Substitutions in an antibody Fv against a DUF2249 domain-containing protein

The target was a DUF2249 domain-containing protein from Pseudomonadota.

Target sequence: MEGSDEILVDARGLAAPEPLERVMDALDTLGPGQTIRLLLHREPFPLYELLAERGYAHATHEDVEGNYVILIRSSHDPTAPPARE

Starting heavy chain (HC) and light chain (LC), each numbered sequentially: VH: DVQLQESGPSLVKPSQTLSLTCSVTGDTDPFDAWSWIRKFPGNRLEYMGYVWGSGITKYNPSLKSRISITRDTSKNQYYLDLNSVTTEDTATYYCANVNGEYWGQGTLVTVSA VL: DIVLTQSPATLSVTPGNSVSLSCRASQSVSNYLHWYQQKSHESPRLLIKAASKRVSGIPSRFSGSGSGTDFTLSINSVETEDFGMYFCQQLKKSPYTFGGGTKLEIK

This is the structural model for those sequences.
């Protein structure tokens, strides 16, 4: 547990339904102060509502290579980093 | 490139089930979910619902008792069933990815006795 | 359901002039709002995603602005191929509803 604030889910190049399953698995393991970093080629709009319904907040940015980076945290965890970058 | 095509009957009788297929080709995003949308006479668009590749669905509550959206990911096909149709269900039916980047050409379905 | 109200219902314009189309949401949709163009006998075409991000291949005369409940699609120097219907759609909360549309027509 010590030393890790981030769970990486790299879903680029995977076929459905595996990427959603991996995100759901990571949510089950998400602890206080942790953030999930999800990497995708396209913005996952329908995922955002799914997260909000389950008590998670997100921030999305596009990196210099054009990938979408979605940072996911519990909406009720004030110790998690802001969901941006 | 991604292409979508709707197929199914153009004429359905009242009280029957309307069944449509959306066939998808090309390289899709792994987080895409696939929606059915219809356009009524008079240019009103109604969002009907969507399905993830995993099978998770969301339906417009106004249609929940009548609508089913399913998929066969091995064929990359997505299906709409709308039960107990009336003339008010006459519309052009589209499939699209939820993000709205790809749309089928639309298929006009007329519900008439 | 989140209701999107588009105004005006019809907008008559002479080619070369600029226009703004309004979409107002019944509750905040953050920036999860798309704009579409639909011409007769065609499928909707995505113009602007996430309120302000122009889709690749869309002419720069199209731009989007706004957040929360008030959104605007602007078309600078309207061209003859721009006439048709314009719809907004929110993607904040399903059902992902559409506005009633604005018809852009030649004056």
């Amino acid at each position: 547990m010590e030393g890790s604030d981030e769970i990486l889910v790299d879903a680029r190049g995977l076929a459905a339904p595996e990427p959603l399953e991996r995100v759901m698995d990571a949510l089950d393991t998400l602890g206080p102060g942790q953030t999930i970093r999800l990497l995708l080629h396209r913005e996952p709009f329908p995922l955002y509502e799914l997260l909000a319904e389950r008590g998670y907040a997100h921030a999305t940015h596009e990196d210099v290579e054009g990938n979408y980076v979605i940072l996911i945290r519990s909406s009720h965890d004030p110790t998690a980093p802001p969901a941006r970058e | 490139d991604v292409q979508l095509q709707e197929s199914g009957p153009s004429l359905v009788k009242p009280s029957q089930t309307l069944s449509l297929t959306c066939s998808v080709t090309g390289d899709t995003d792994p987080f895409d979910a696939w929606s059915w949308i219809r356009k009524f006479p008079g240019n009103r668009l109604e969002y009907m619902g969507y399905v993830w590749g995993s099978g998770i669905t969301k339906y417009n509550p106004s249609l929940k008792s009548r609508i089913s959206i399913t998929r066969d990911t091995s064929k990359n096909q997505y299906y709409l069933d709308l039960n107990s149709v009336t003339t008010e269900d006459t519309a052009t039916y589209y499939c699209a990815n939820v993000n709205g980047e790809y749309w089928g050409q639309g298929t006009l379905v007329t519900v008439s006795a | 359901d989140i209701v999107l109200t588009q105004s005006p219902a019809t907008l008559s314009v002479t080619p070369g002039n600029s226009v703004s189309l309004s979409c107002r949401a019944s509750q905040s949709v953050s920036n999860y709002l798309h704009w579409y163009q639909q011409k007769s006998h065609e499928s909707p075409r995505l113009l602007i995603k996430a309120a302000s991000k122009r889709v690749s291949g869309i002419p720069s005369r199209f731009s989007g602005s706004g957040s929360g409940t008030d959104f605007t699609l602007s078309i600078n120097s309207v061209e003859t191929e721009d006439f048709g219907m314009y719809f907004c759609q929110q993607l904040k909360k399903s059902p992902y509803t559409f506005g009633g549309g604005t018809k852009l027509e030649i004056k």

Every structure and binding outcome here came from computation rather than measurement.

With HC Y50→N + HC G53→V, both in CDR-H2, predicted affinity fell below that of the starting design, which remained the reference. Valine packed against target A16, where glycine had only grazed target P17. However, asparagine gave up the tyrosine's faint contact with target P46 and E49, and HC Y102 lost its hydrogen bond to target R42. Either substitution could have been responsible.

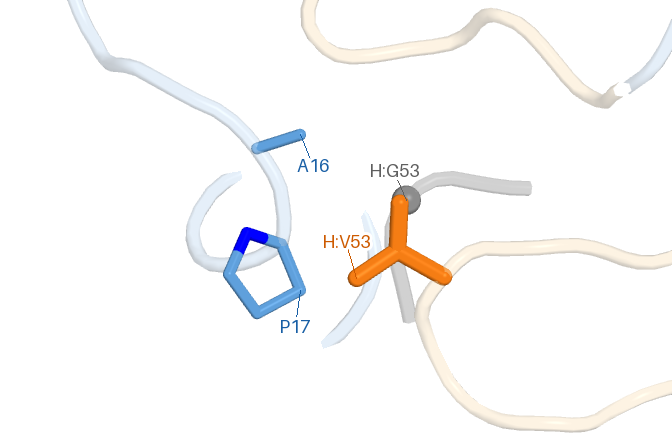
HC G53→V near target A16 and P17, with the old side chain gray, the new one orange and target residues blue. Each close-up shows one of several predicted models, with close polar atoms joined by dashes; the description keeps to bonds found in a majority of the models.

For HC Y102→H + LC Y32→W, the predicted binding outlook was strongly negative. In the reference, HC Y102 in CDR-H3 hydrogen-bonded to target R42, while LC Y32 in CDR-L1 lay against target F45 and Y48 and hydrogen-bonded to target H58. The candidate could not be placed reliably, so its contacts were unknown. Both substitutions removed a tyrosine hydroxyl and changed the ring's size, which may have spoiled the fit.

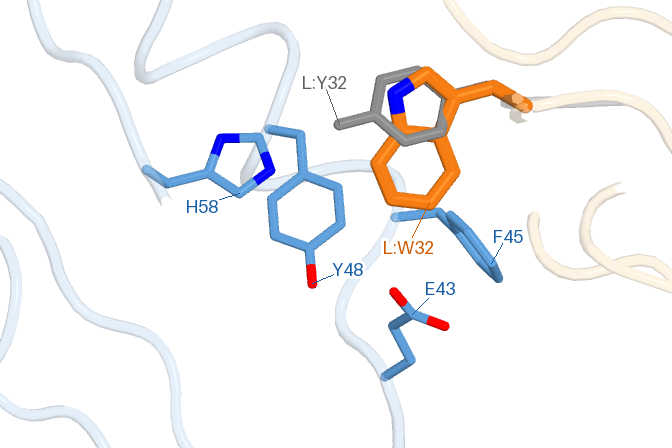
LC Y32→W with target E43, F45, Y48 and H58.

Next to the reference, the HC K58→D + HC Y102→W candidate was predicted to bind far worse. HC K58 in CDR-H2 had formed salt bridges with target E49 and E53. No dependable complex emerged, but aspartate would be expected to repel those glutamates. Replacing HC Y102, the partner of target R42, may also have contributed.

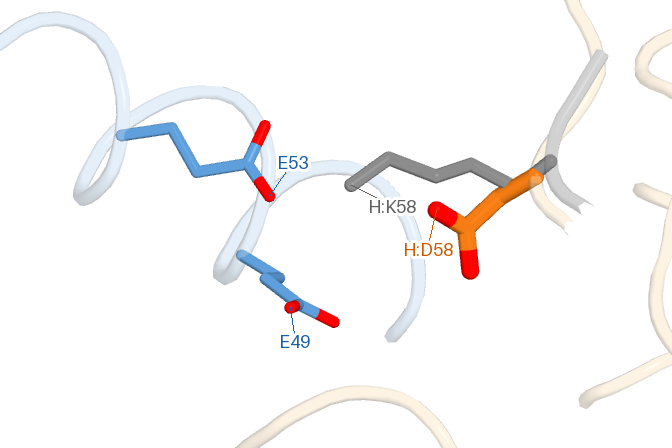
HC K58→D with target E49 and E53.

The computed consequence of HC T28→S + HC N99→G was preserved binding, and the reference stayed. Serine in CDR-H1 brushed target R42 just as threonine had. Glycine in CDR-H3 lost the asparagine's hydrogen bond to the backbone of target E43 and only skimmed target F45. That bond was apparently dispensable, or offset by new contacts such as a hydrogen bond from HC D29 to the backbone of target H41.

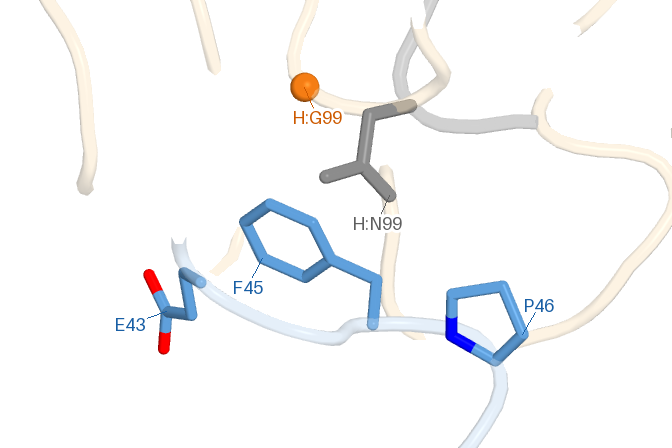
HC N99→G with target E43, F45 and P46.

Consider HC D29→E + LC K93→R, which tended to leave predicted binding alone. The longer acid in CDR-H1 still rested against target R42, and arginine in CDR-L3 had the same marginal contact with target E49 as lysine. Each substitution conserved both charge and contact, and neither was kept.

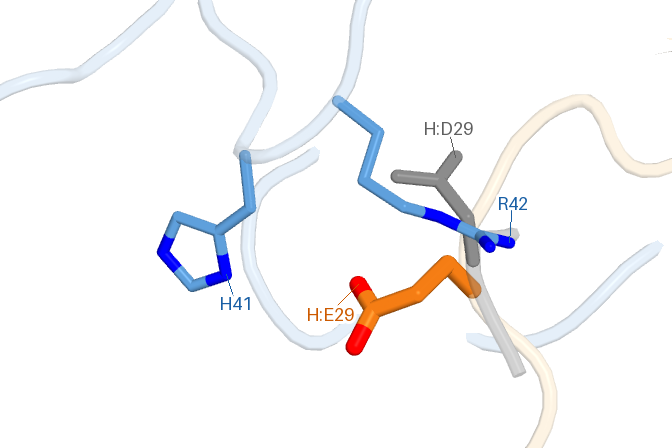
HC D29→E with target H41 and R42.

With HC W52→Y + LC Y96→W, modelled affinity fell sharply. HC W52 in CDR-H2 had covered a hydrophobic patch formed by the target's helical residues L20, P46 and L47, and LC Y96 in CDR-L3 had hydrogen-bonded to target E49. The candidate's placement was uncertain. Tyrosine may have covered too little of the patch, or the bulkier tryptophan may have been unable to replace the hydroxyl of LC Y96.

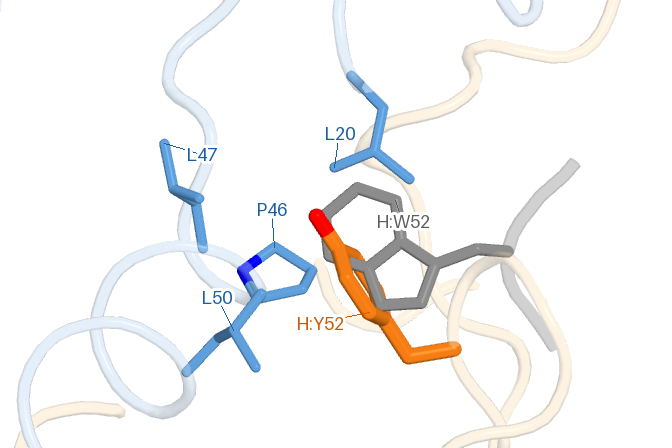
HC W52→Y with target L20, P46, L47 and L50.

The HC S54→V + HC N99→V candidate was predicted to bind about as well as the reference, which was retained. HC V54 in CDR-H2 packed against target P17, which serine had scarcely reached. HC V99 exchanged the hydrogen bond to the backbone of target E43 for nonpolar contact with target F45. Added hydrophobic contact thus brought no clear net gain.

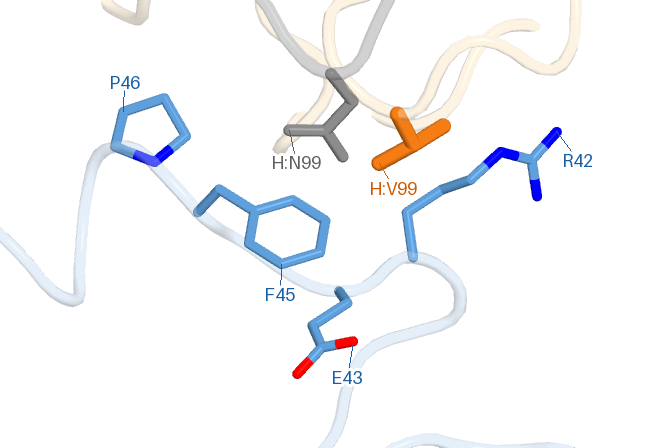
HC N99→V with target R42, E43, F45 and P46.

For HC Y50→I + HC E101→D, the predicted result was preserved binding, so neither substitution was adopted. Isoleucine stayed in light contact with target P46. The shorter acid in CDR-H3 formed a salt bridge with target R42, which glutamate had only grazed. Meanwhile CDR-H1 rearranged its contacts, with HC F31 losing its packing against target L38, and this may have cancelled the benefit.

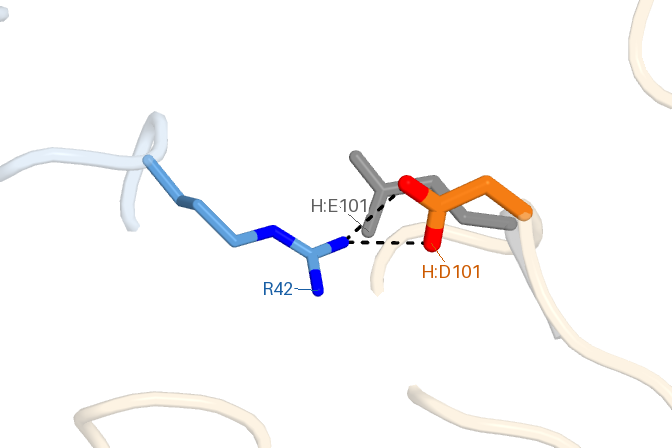
HC E101→D with target R42.

Consider HC G53→F + LC K92→L, which improved predicted binding and became the reference. Where glycine had hardly met the target, phenylalanine packed against target A16, P17 and L20, a nonpolar surface suited to an aromatic ring. Leucine in CDR-L3 made no lasting contact, whereas lysine had brushed target E49. Elsewhere, HC V98 moved from target P46 to F45, and HC F31 lost some packing. The new ring was the likelier cause of the gain, although it was not tested alone.

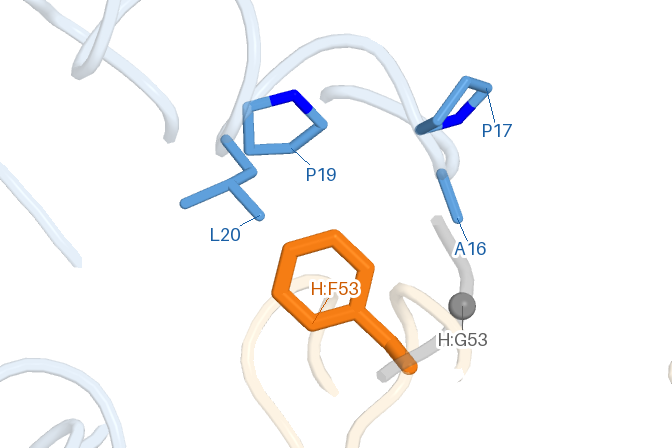
HC G53→F with target A16, P17, P19 and L20.

With HC W52→Y + LC H34→W, predicted affinity dropped far below that of the new reference. HC W52 had packed against target L20, P46, L47 and L50, while LC H34 in CDR-L1 had lightly touched target F45. No trustworthy arrangement was found for the candidate. A second large loss involving HC W52→Y pointed toward a need for tryptophan there, though crowding by LC W34 was also possible.

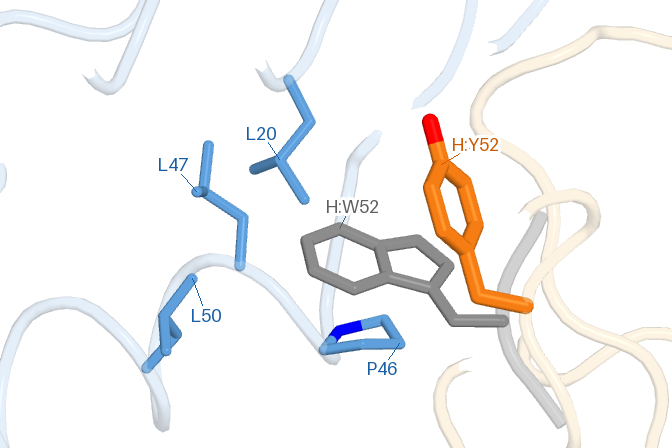
HC W52→Y laid onto the earlier design's pose, with target L20, P46, L47 and L50.

For HC G55→E + HC K58→R, the predicted binding outlook was positive, and both were carried into the reference. Lysine had by then been pairing only with target E53, whereas arginine formed salt bridges with target E49 and E53 and also packed against the former. Its broad charged group plausibly suited these neighboring acids. HC position 55 in CDR-H2 had no stable contact before or after, but an indirect contribution could not be excluded.

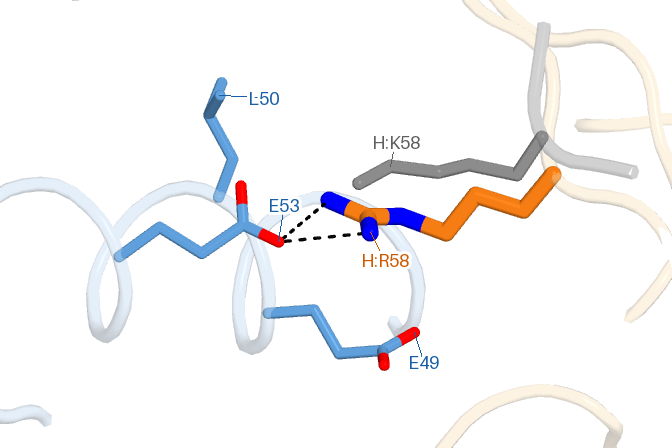
HC K58→R with target E49, L50 and E53.

Next to this reference, the HC W52→K + HC R58→Y candidate was expected to bind far worse. Tryptophan had rested on target P46 and L47, and arginine had paired with target E49 and E53. Without a reliable structure, the explanation had to come from chemistry: the substitutions put a charge beside a hydrophobic patch and removed one from beside an acidic patch.

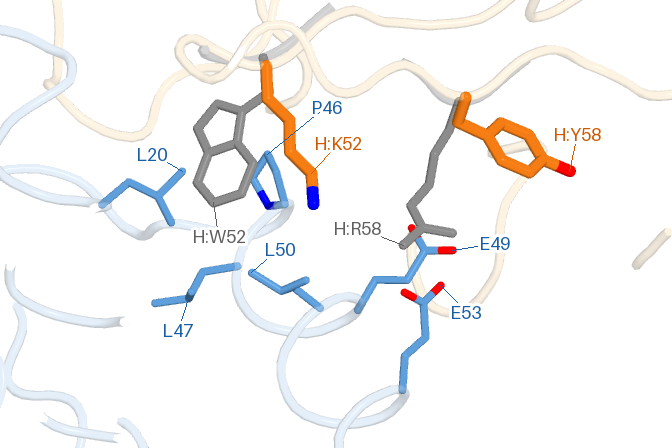
HC W52→K + HC R58→Y with target L20, P46, L47, E49, L50 and E53.

The modelled consequence of HC W52→L + HC N99→K was greatly weakened binding. In the reference, HC W52 covered target P46 and L47, while HC N99 bonded to the backbone of target E43 and lay against target F45. The new contacts could not be established. Leucine, though hydrophobic, may have been too small. Earlier candidates had tolerated glycine and valine at HC position 99, but a long, charged lysine might have carried its own cost.

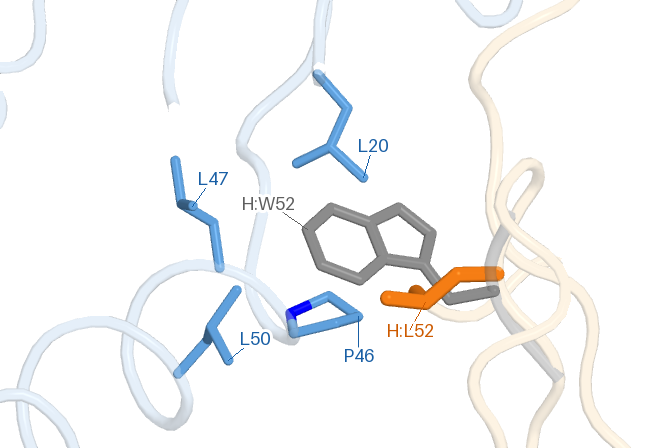
HC W52→L laid onto the earlier design's pose, with target L20, P46, L47 and L50.

Consider HC R58→K + LC L92→K, which restored two starting residues and left predicted binding about the same. HC K58 kept the salt bridge to target E53 but not to target E49, and LC position 92 remained peripheral. This suggested that neither arginine specifically nor the leucine had been essential to the earlier gains. The reference kept both.

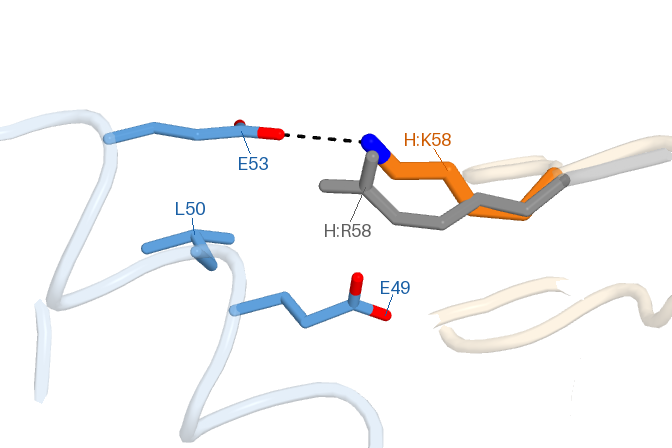
HC R58→K with target E49, L50 and E53.

With HC N97→Y + HC N99→G, predicted affinity rose, and the candidate became the reference. HC N97 in CDR-H3 had made no persistent contact, but tyrosine packed against target R42 and hydrogen-bonded to the backbone of target E43, taking over a role lost with HC N99. In CDR-H1, HC D27 gained a backbone hydrogen bond to target R42, and HC D29 reached target G13 and L40. Since HC N99→G had appeared in a neutral candidate, tyrosine probably drove the gain, perhaps helped by the room glycine left.

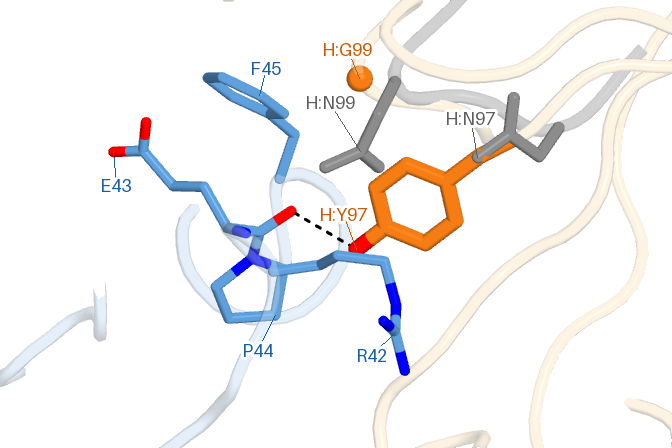
HC N97→Y + HC N99→G with target R42, E43, P44 and F45.

This candidate was the best overall and was predicted, with a confidently modelled interface, to bind far better than the start. It carried HC G53→F + HC G55→E + HC K58→R + HC N97→Y + HC N99→G + LC K92→L.

Final sequences: VH: DVQLQESGPSLVKPSQTLSLTCSVTGDTDPFDAWSWIRKFPGNRLEYMGYVWFSEITRYNPSLKSRISITRDTSKNQYYLDLNSVTTEDTATYYCAYVGGEYWGQGTLVTVSA VL: DIVLTQSPATLSVTPGNSVSLSCRASQSVSNYLHWYQQKSHESPRLLIKAASKRVSGIPSRFSGSGSGTDFTLSINSVETEDFGMYFCQQLLKSPYTFGGGTKLEIK

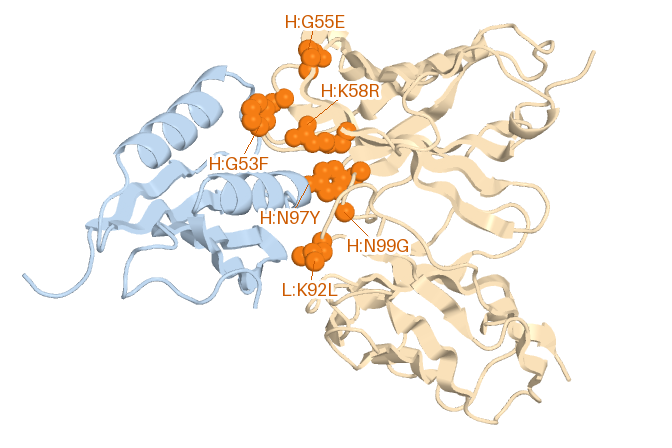
The whole final complex, with the target pale blue, the binder pale orange and side chains that differ from the start as orange spheres.

The predictions favored large aromatic side chains on the target's hydrophobic surface: HC F31 against target L20, V23, L38, L40 and L47, HC W52 against target P46, L47 and L50, and HC F53 against target L20 and M24. Around target R42 and E43, they favored acids at HC positions 29 and 32 and tyrosines at HC positions 97 and 102, with glycine acceptable at HC position 99. Near target E49 and E53, they favored lysine or arginine at HC position 58, although its salt bridges were not evident in the final model. LC Y32 supplied a ring for target F45 and Y48, and LC Y96 a hydrogen bond for target E49.

The predictions argued against replacing HC W52, removing the positive charge at HC position 58, or exchanging HC Y102, LC Y32 or LC Y96 for other rings. Each of these warnings came from paired substitutions, and the one for HC W52 had the most repeated support.